# Mutating an antibody Fv against a Frankia TusA family sulfurtransferase

The target, a TusA family protein from an unclassified Frankia: MTPSDAGTSAADHSGHDDRAAGHTDHTGHGAAWDGSQLTVDARGHRCPLPVIELARRIREVDVNADLQLWADDPAAAYDIPAWCRMRANTLVATRELASGGTAYLVRRCS

The starting Fv: VH: QVQLQQPGTELVNPGASLKMSCKTSGYSFTDSYLHWVKQTPGQGLEWIGAIAPGKGKTSYSQKFKGKATLTTDTSSSTAYMQLSSLTSEDSAVYYCARWEFFSFGYWGQGTSVTVSS VL: QIVLTQSPSSLAVSVGEKVTLSCKSSQSLYYEELDQNFLAWYQQKSGRSPKLLLHWASNRESGVPDRFTGSGSGTDFTLTISSVKAEDLAVYYCQQSFNGDTTFGGGTKLEIK

Predicted complex (target, then binder):
Amino acid sequence: MTPSDAGTSAADHSGHDDRAAGHTDHTGHGAAWDGSQLTVDARGHRCPLPVIELARRIREVDVNADLQLWADDPAAAYDIPAWCRMRANTLVATRELASGGTAYLVRRCS
Amino acid sequence: QVQLQQPGTELVNPGASLKMSCKTSGYSFTDSYLHWVKQTPGQGLEWIGAIAPGKGKTSYSQKFKGKATLTTDTSSSTAYMQLSSLTSEDSAVYYCARWEFFSFGYWGQGTSVTVSS
Amino acid sequence: QIVLTQSPSSLAVSVGEKVTLSCKSSQSLYYEELDQNFLAWYQQKSGRSPKLLLHWASNRESGVPDRFTGSGSGTDFTLTISSVKAEDLAVYYCQQSFNGDTTFGGGTKLEIK
Repeated sequence: MTPSDAGTSAADHSGHDDRAAGHTDHTGHGAAWDGSQLTVDARGHRCPLPVIELARRIREVDVNADLQLWADDPAAAYDIPAWCRMRANTLVATRELASGGTAYLVRRCS
Repeated sequence: QVQLQQPGTELVNPGASLKMSCKTSGYSFTDSYLHWVKQTPGQGLEWIGAIAPGKGKTSYSQKFKGKATLTTDTSSSTAYMQLSSLTSEDSAVYYCARWEFFSFGYWGQGTSVTVSS
Repeated sequence: QIVLTQSPSSLAVSVGEKVTLSCKSSQSLYYEELDQNFLAWYQQKSGRSPKLLLHWASNRESGVPDRFTGSGSGTDFTLTISSVKAEDLAVYYCQQSFNGDTTFGGGTKLEIK
């Protein structure tokens, strides 16, 4: 059961990648990775909600597959890596999104 | 070792503004949020707000919006809080604290502020 | 805003006694997704800044003696000191980090007879 705290989320910002063709550049400044099994847009949510969404949705991803989480609460930059360490999941990479916020690529390890 | 250094006391007049410092050392300044907490005998510990050093994003408790302003100077690894329009109700001890995984693992020694006329 | 209510407001005990301090939250601090309660405990000695004792209700910080234990879930939490020592004279605070606006309990003053 997720918390019922309805964020003032701008969750409708999903799809802010700059993909105009089939070969999107996934640098840290404008593009999401297109190889993840799941993308979760948690921008607009305040701490701790981005890490809660990560914990909930990682269960939907196969072991050894990746989840991509998008977040713009400043606390997420510190809380998401810490959660990955405590749960023994791998934070594979981070990238800044051109539309604002940061993408976190997380590998489910168990 | 992580240290957060604050001035010990400040005496100020009502109506004035006060900018207090929190100088950090022992870790990379941009790696952690800095939070500010007010302590009074009658109200205990109250969270004021937080700032992400480097990026500069802030979050404030509703009670302290318009009262407190948080800034940083990354070149000196120092966070600042400015309190405006001081009254006797602002007399308190003010702490800076480092956010560490949903809690405050390191605290400054506190600045005791007395507002009197 | 989540309200934390600590009880008792103060108590006095002898060295060696077991002490139980209560923190009750106006709403659940439990996230099923992490199987964790977002509650911390602090010790504050007179003239000093608070010191973090426990995070996630029961996880002791490095260097905190094992006589300090935390328990509880949801809305009801307990800090237990199994055999009080003279240096445990302090005020103890709980803190929630369940949502964006963290809050503290009113504190429990522990005195040594």

The site is largely helical. A hydrophobic stretch of the target, P48, V51 and I52, is flanked by R46 and R56, while P74, Y78, D79, W83 and M86 form a neighboring surface. Fv residues are marked VH or VL and numbered sequentially along each chain; unmarked residues are the target's. All structures and binding effects here, however plausible, are computed rather than measured.

## 1. VH P53A/VL F98Y

For VH P53A/VL F98Y, the predicted verdict on binding is strongly favorable, and both mutations stay. VH A53 grazes Y78, and VL position 98 only brushes P48 with either ring. Elsewhere, VH S32 gains a backbone hydrogen bond to Y78 and VL L34 packs against V51. Removing the proline may relax CDR-H2, but neither mutation is tested alone.

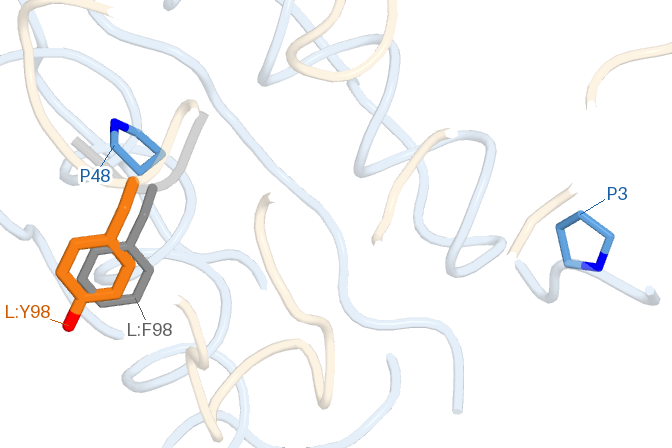
VL F98Y with target P3 and P48; close-ups show the old side chain gray, the new one orange and target residues blue. Throughout, dashed lines are the polar contacts of just the one model drawn; only those that persist from model to model count as bonds in the text.

## 2. VH F101D

Carrying VH F101D, the Fv is predicted to bind better than the best design so far, so the aspartate is kept. This CDR-H3 position trades packing on A82 for a salt bridge with R85, the likely source of the gain. VH F102 shifts from C47 and P48 to A82, and VH K57 hydrogen-bonds to the D72 backbone.

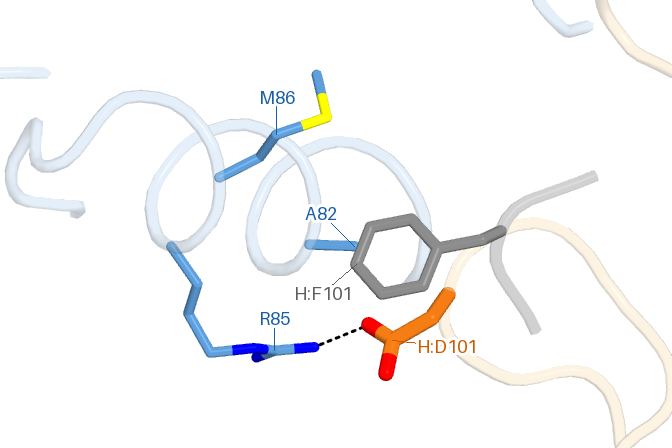
VH F101D with target A82, R85 and M86.

## 3. VH A53M

In simulations of the complex, VH A53M binds far less favorably. The alanine only skims Y78, and the methionine yields no reliable model of the complex. Perhaps CDR-H2 has no room for a long side chain here.

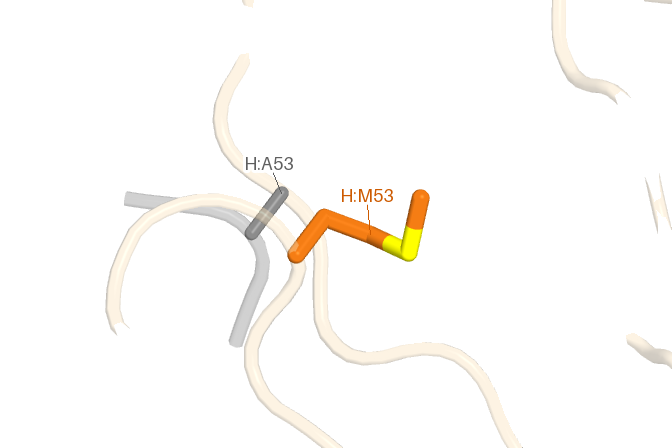
VH A53M, with no target residue near enough to draw.

## 4. VH L34I/VL E33D

In predicted binding, VH L34I/VL E33D is a large step backward. The docking becomes uncertain. VL E33 lies against I52 and R56, which a shorter aspartate may struggle to reach. VH L34 makes no lasting contact, though isoleucine could disturb CDR-H1 from within.

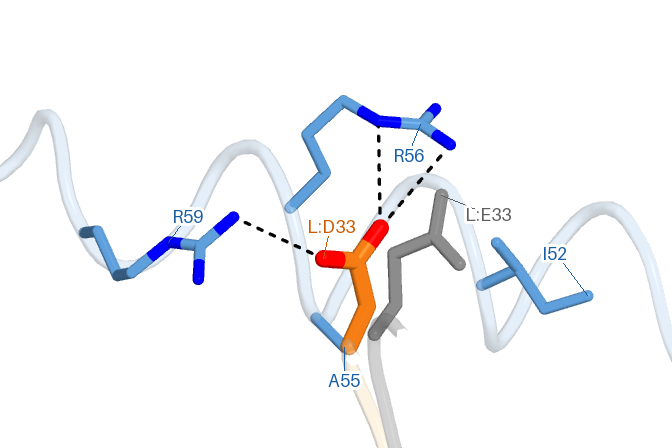
VL E33D with target I52, A55, R56 and R59.

## 5. VL F38Y

Looking at VL F38Y, the computed verdict is strongly unfavorable. The phenylalanine in CDR-L1 rests on P48 and I52, and one added hydroxyl leaves no dependable pose. I suspect this hydrophobic contact offers it neither space nor a hydrogen-bond partner.

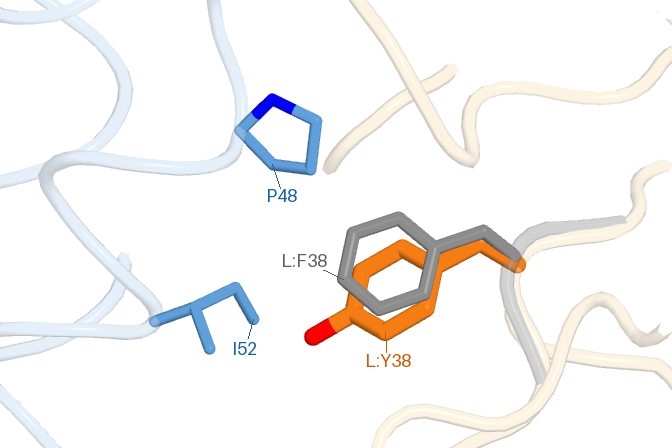
VL F38Y, overlaid on the earlier pose, with target P48 and I52.

## 6. VH K55H/D101H and VL E33I/Y98M

With VH K55H/D101H and VL E33I/Y98M, the Fv is expected to bind far worse. No convincing complex emerges. The histidines replace two salt-bridge partners, VH K55 for E96 and VH D101 for R85. That seems costly, although the VL mutations beside I52 and P48 may contribute.

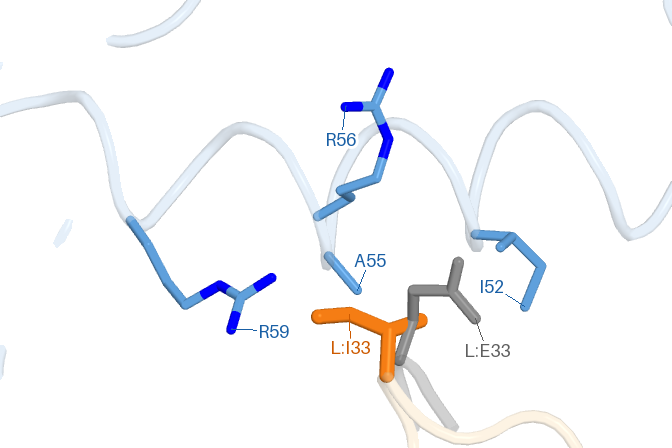
VL E33I, overlaid on the earlier pose, with target I52, A55, R56 and R59.

## 7. VH S59Y/VL D101Q

The modelled VH S59Y/VL D101Q mutant binds much less favorably. Both original residues hold R46, the serine by a hydrogen bond and the aspartate by a salt bridge. Adding bulk while removing charge plausibly dislodges that arginine, though the pose is too uncertain to tell.

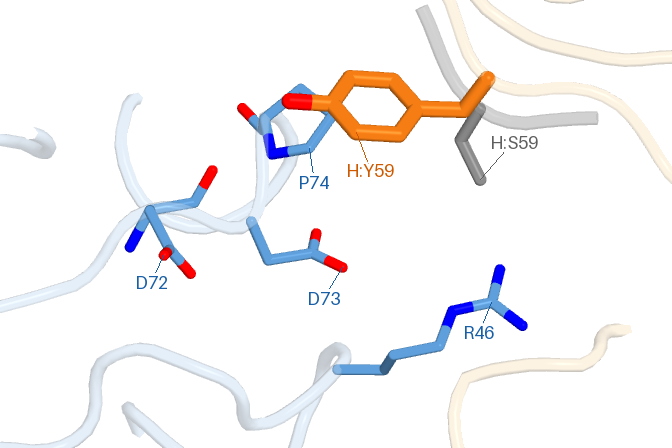
VH S59Y, overlaid on the earlier pose, with target R46, D72, D73 and P74.

## 8. VH S32N/F102W and VL Y31S/D35E

For binding, VH S32N/F102W with VL Y31S/D35E is a major predicted setback. The Fv finds no settled placement. Serine gives up the VL Y31 ring that covers P48, L49 and I52, while tryptophan may crowd VH F102's seat on D79 and A82. The mutations near Y78 and R87 cannot be judged separately.

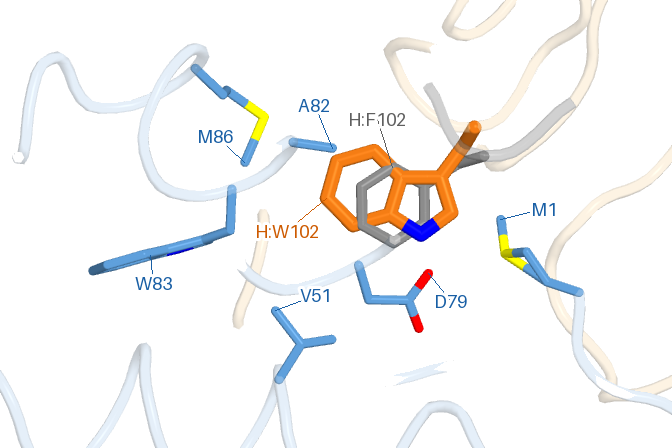
VH F102W with target M1, V51, D79, A82, W83 and M86.

## 9. VH A52D

The predicted verdict on VH A52D is unfavorable. The aspartate keeps the alanine's packing against Y78 and adds a hydrogen bond to it, but the pose shifts and VL L34 leaves V51. The bond probably does not repay burying a charge against the ring.

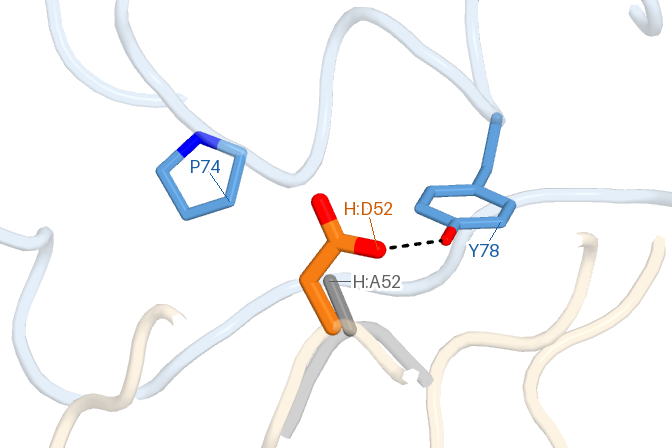
VH A52D with target P74 and Y78, the old binder overlaid on the new pose.

## 10. VH S32R/G54Y and VL L34F/D35I

Carrying VH S32R/G54Y and VL L34F/D35I, the Fv has much poorer predicted binding. Two small VH residues beside Y78 become large, and a rigid ring replaces VL L34 amid V51, I52, W83 and M86, next to the lost VL D35 near R87. Crowding is plausible, but there is no trustworthy structure to confirm it.

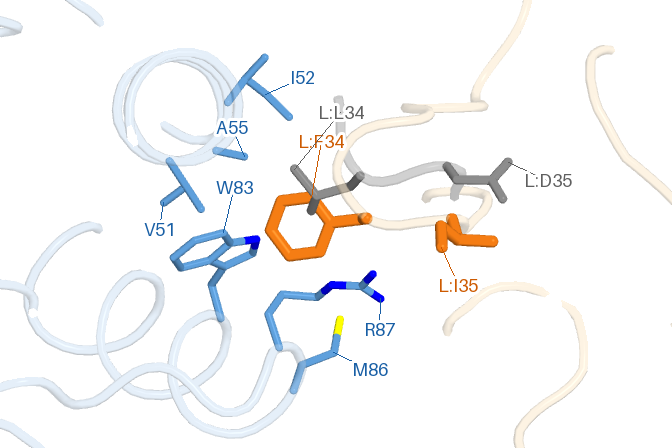
VL L34F/D35I with target V51, I52, A55, W83, M86 and R87.

## 11. VH T58G/D101E and VL Y31V/F38S

In simulation, VH T58G/D101E with VL Y31V/F38S binds far less favorably. Its placement is unresolved. Stripping both VL rings from P48 and I52 is my main suspect, though the mutant also lengthens the acid facing R85 and removes a threonine near P74.

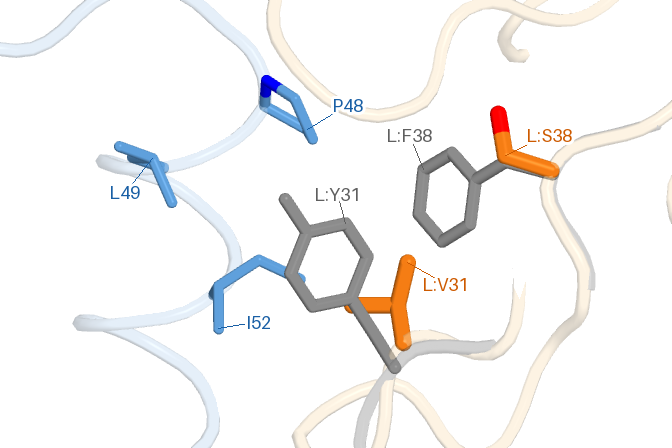
VL Y31V/F38S, overlaid on the earlier pose, with target P48, L49 and I52.

## 12. VL N99D/T102F

In terms of predicted binding, VL N99D/T102F improves on the best design so far and is carried forward. VL position 99 still just grazes C47 and P48, while the new CDR-L3 phenylalanine packs on C47, where threonine had no stable contact. VH D101 and VH F102 pick up M86 as VL L34 loses it and V51. The added hydrophobic cover may help, but the pair is only tested together.

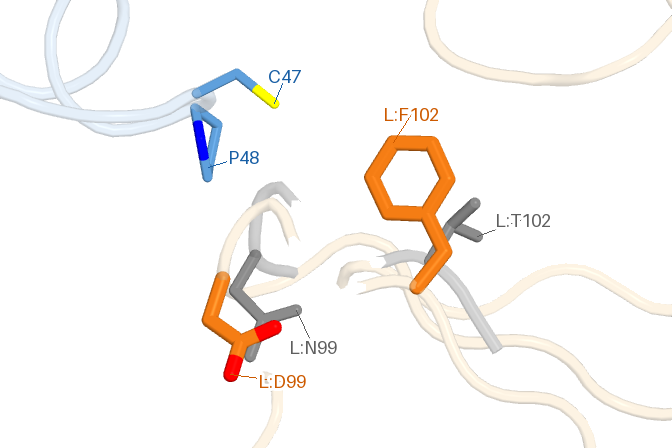
VL N99D/T102F with target C47 and P48.

## 13. VH S59R/VL E33Y

Looking at VH S59R/VL E33Y, the prediction is unfavorable. Where serine sits lightly against R46, arginine forms a salt bridge with D73 but presses its positive charge close to R46. The tyrosine packs more broadly, adding A55 and R59, yet loses the backbone hydrogen bond to R59. VL F102 also leaves C47. These costs apparently outweigh the new contacts.

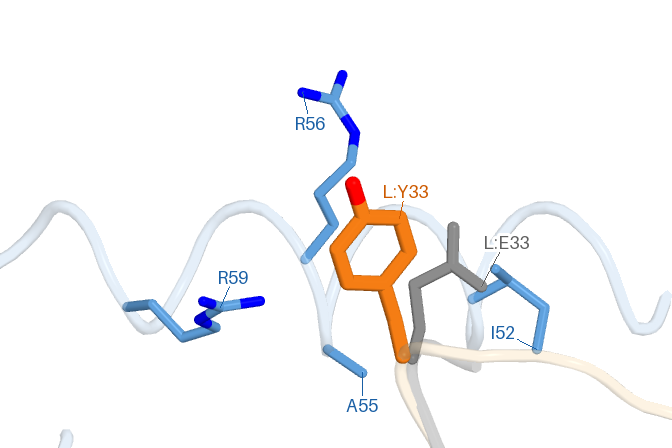
VL E33Y with target I52, A55, R56 and R59.

## 14. VH D31M and VL L34M/Q36K/E61A

With VH D31M and VL L34M/Q36K/E61A, the Fv is expected to bind better, and all four are retained. VL M34 keeps the leucine's contacts with I52, W83 and R87 but loses A55. VH position 31 still only brushes Y78, VL position 61 stays clear of the target, and VL K36 brings a like charge near R87. The contacts do not explain the gain.

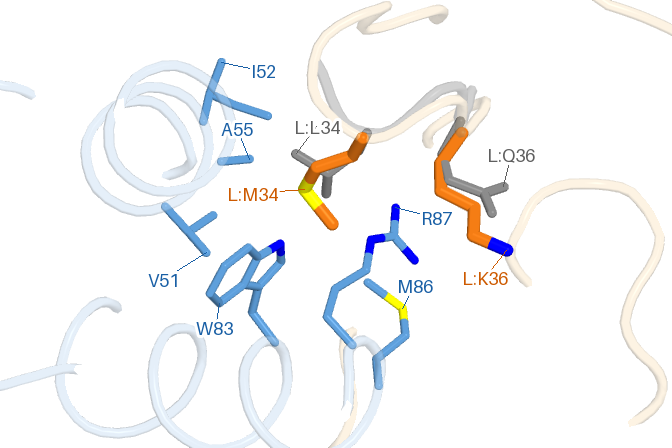
VL L34M/Q36K with target V51, I52, A55, W83, M86 and R87.

## 15. VH S32H

In the modelled complex, VH S32H binds far less favorably. The backbone hydrogen bond to Y78 survives, but VH D101 loses its salt bridge with R85, and VH F102 comes off A82 and W83. The larger CDR-H1 side chain seems to disturb how CDR-H3 sits.

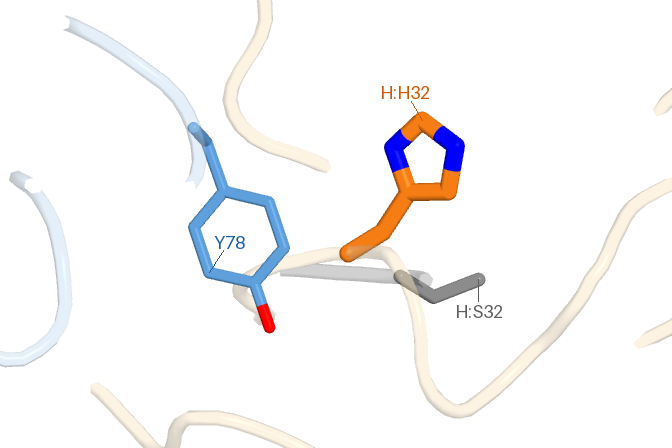
VH S32H with target Y78.

## 16. VH S32T/S59W/D101I and VL G100D

For predicted binding, VH S32T/S59W/D101I with VL G100D is a severe loss. No credible pose remains. Isoleucine cannot pair with R85, tryptophan replaces the serine bonded to R46, and threonine adds bulk near Y78. Replacing VL G100 may also strain the backbone that hydrogen-bonds to R46 and C47.

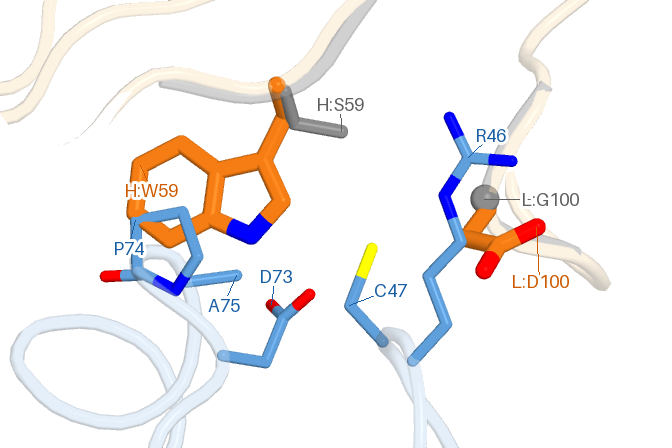
VH S59W/VL G100D, overlaid on the earlier pose, with target R46, C47, D73, P74 and A75.

## 17. VH T30Y/M31N

For VH T30Y/M31N, the computed verdict is neutral, and the best design so far stands. Both CDR-H1 positions merely graze Y78 before and after, which suggests a tolerant rim of the interface.

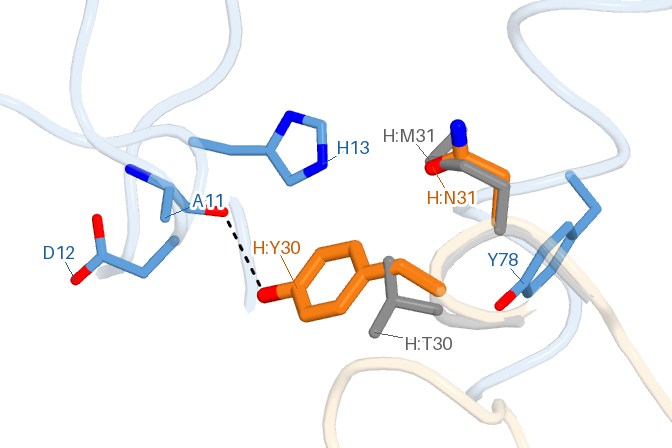
VH T30Y/M31N with target A11, D12, H13 and Y78.

## 18. VH F102K/VL K36I

Carrying VH F102K/VL K36I, the Fv is predicted to bind far worse. The complex is no longer well defined. Isoleucine removes the like charge near R87, but lysine replaces a ring nestled among V51, D79, A82 and W83. Putting charge into that largely hydrophobic pocket is the likelier problem.

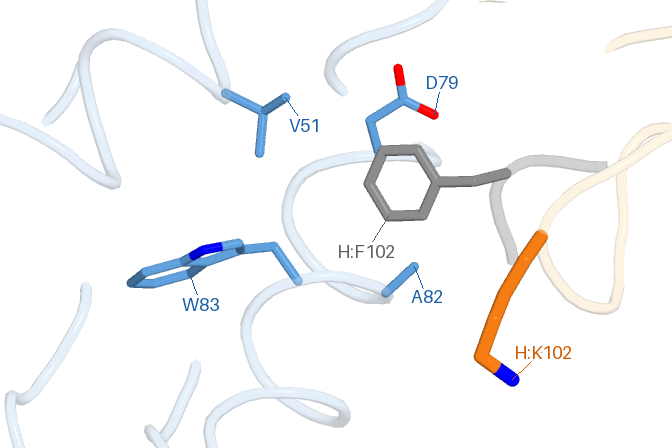
VH F102K, overlaid on the earlier pose, with target V51, D79, A82 and W83.

## The final design and what the target wants

The best design overall is mutant 14, with VH D31M/P53A/F101D and VL L34M/Q36K/E61A/F98Y/N99D/T102F. Its interface is confidently modelled, and its predicted binding is far better than the starting Fv's.

Its sequence: VH: QVQLQQPGTELVNPGASLKMSCKTSGYSFTMSYLHWVKQTPGQGLEWIGAIAAGKGKTSYSQKFKGKATLTTDTSSSTAYMQLSSLTSEDSAVYYCARWEDFSFGYWGQGTSVTVSS VL: QIVLTQSPSSLAVSVGEKVTLSCKSSQSLYYEEMDKNFLAWYQQKSGRSPKLLLHWASNRASGVPDRFTGSGSGTDFTLTISSVKAEDLAVYYCQQSYDGDFTFGGGTKLEIK

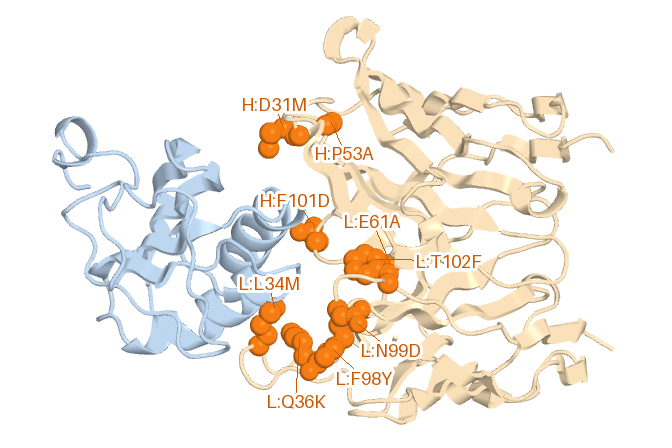
The final complex, target pale blue and Fv pale orange, with side chains that differ from the start as orange spheres.

The predictions favor aromatic cover for the hydrophobic center: VL Y31 and VL F38 on P48 and I52, and VH F102 against V51, A82 and W83, with leucine or methionine at VL position 34. Around it they favor matched polar partners: VH D101 for R85, VH K55 for E96, VH W99 for D79, and VH S59 and the VL G100 backbone for R46. Of these, only VH D101 is supported by a single mutation.

Near Y78, the models prefer small, uncharged residues at VH positions 32, 52 and 53, while VH positions 30 and 31 appear permissive. They argue against bulk at those small positions, a hydroxyl on VL F38 and, less directly, positive charge beside R46. An extra hydrogen bond or salt bridge is no guarantee of a predicted gain when existing contacts give way.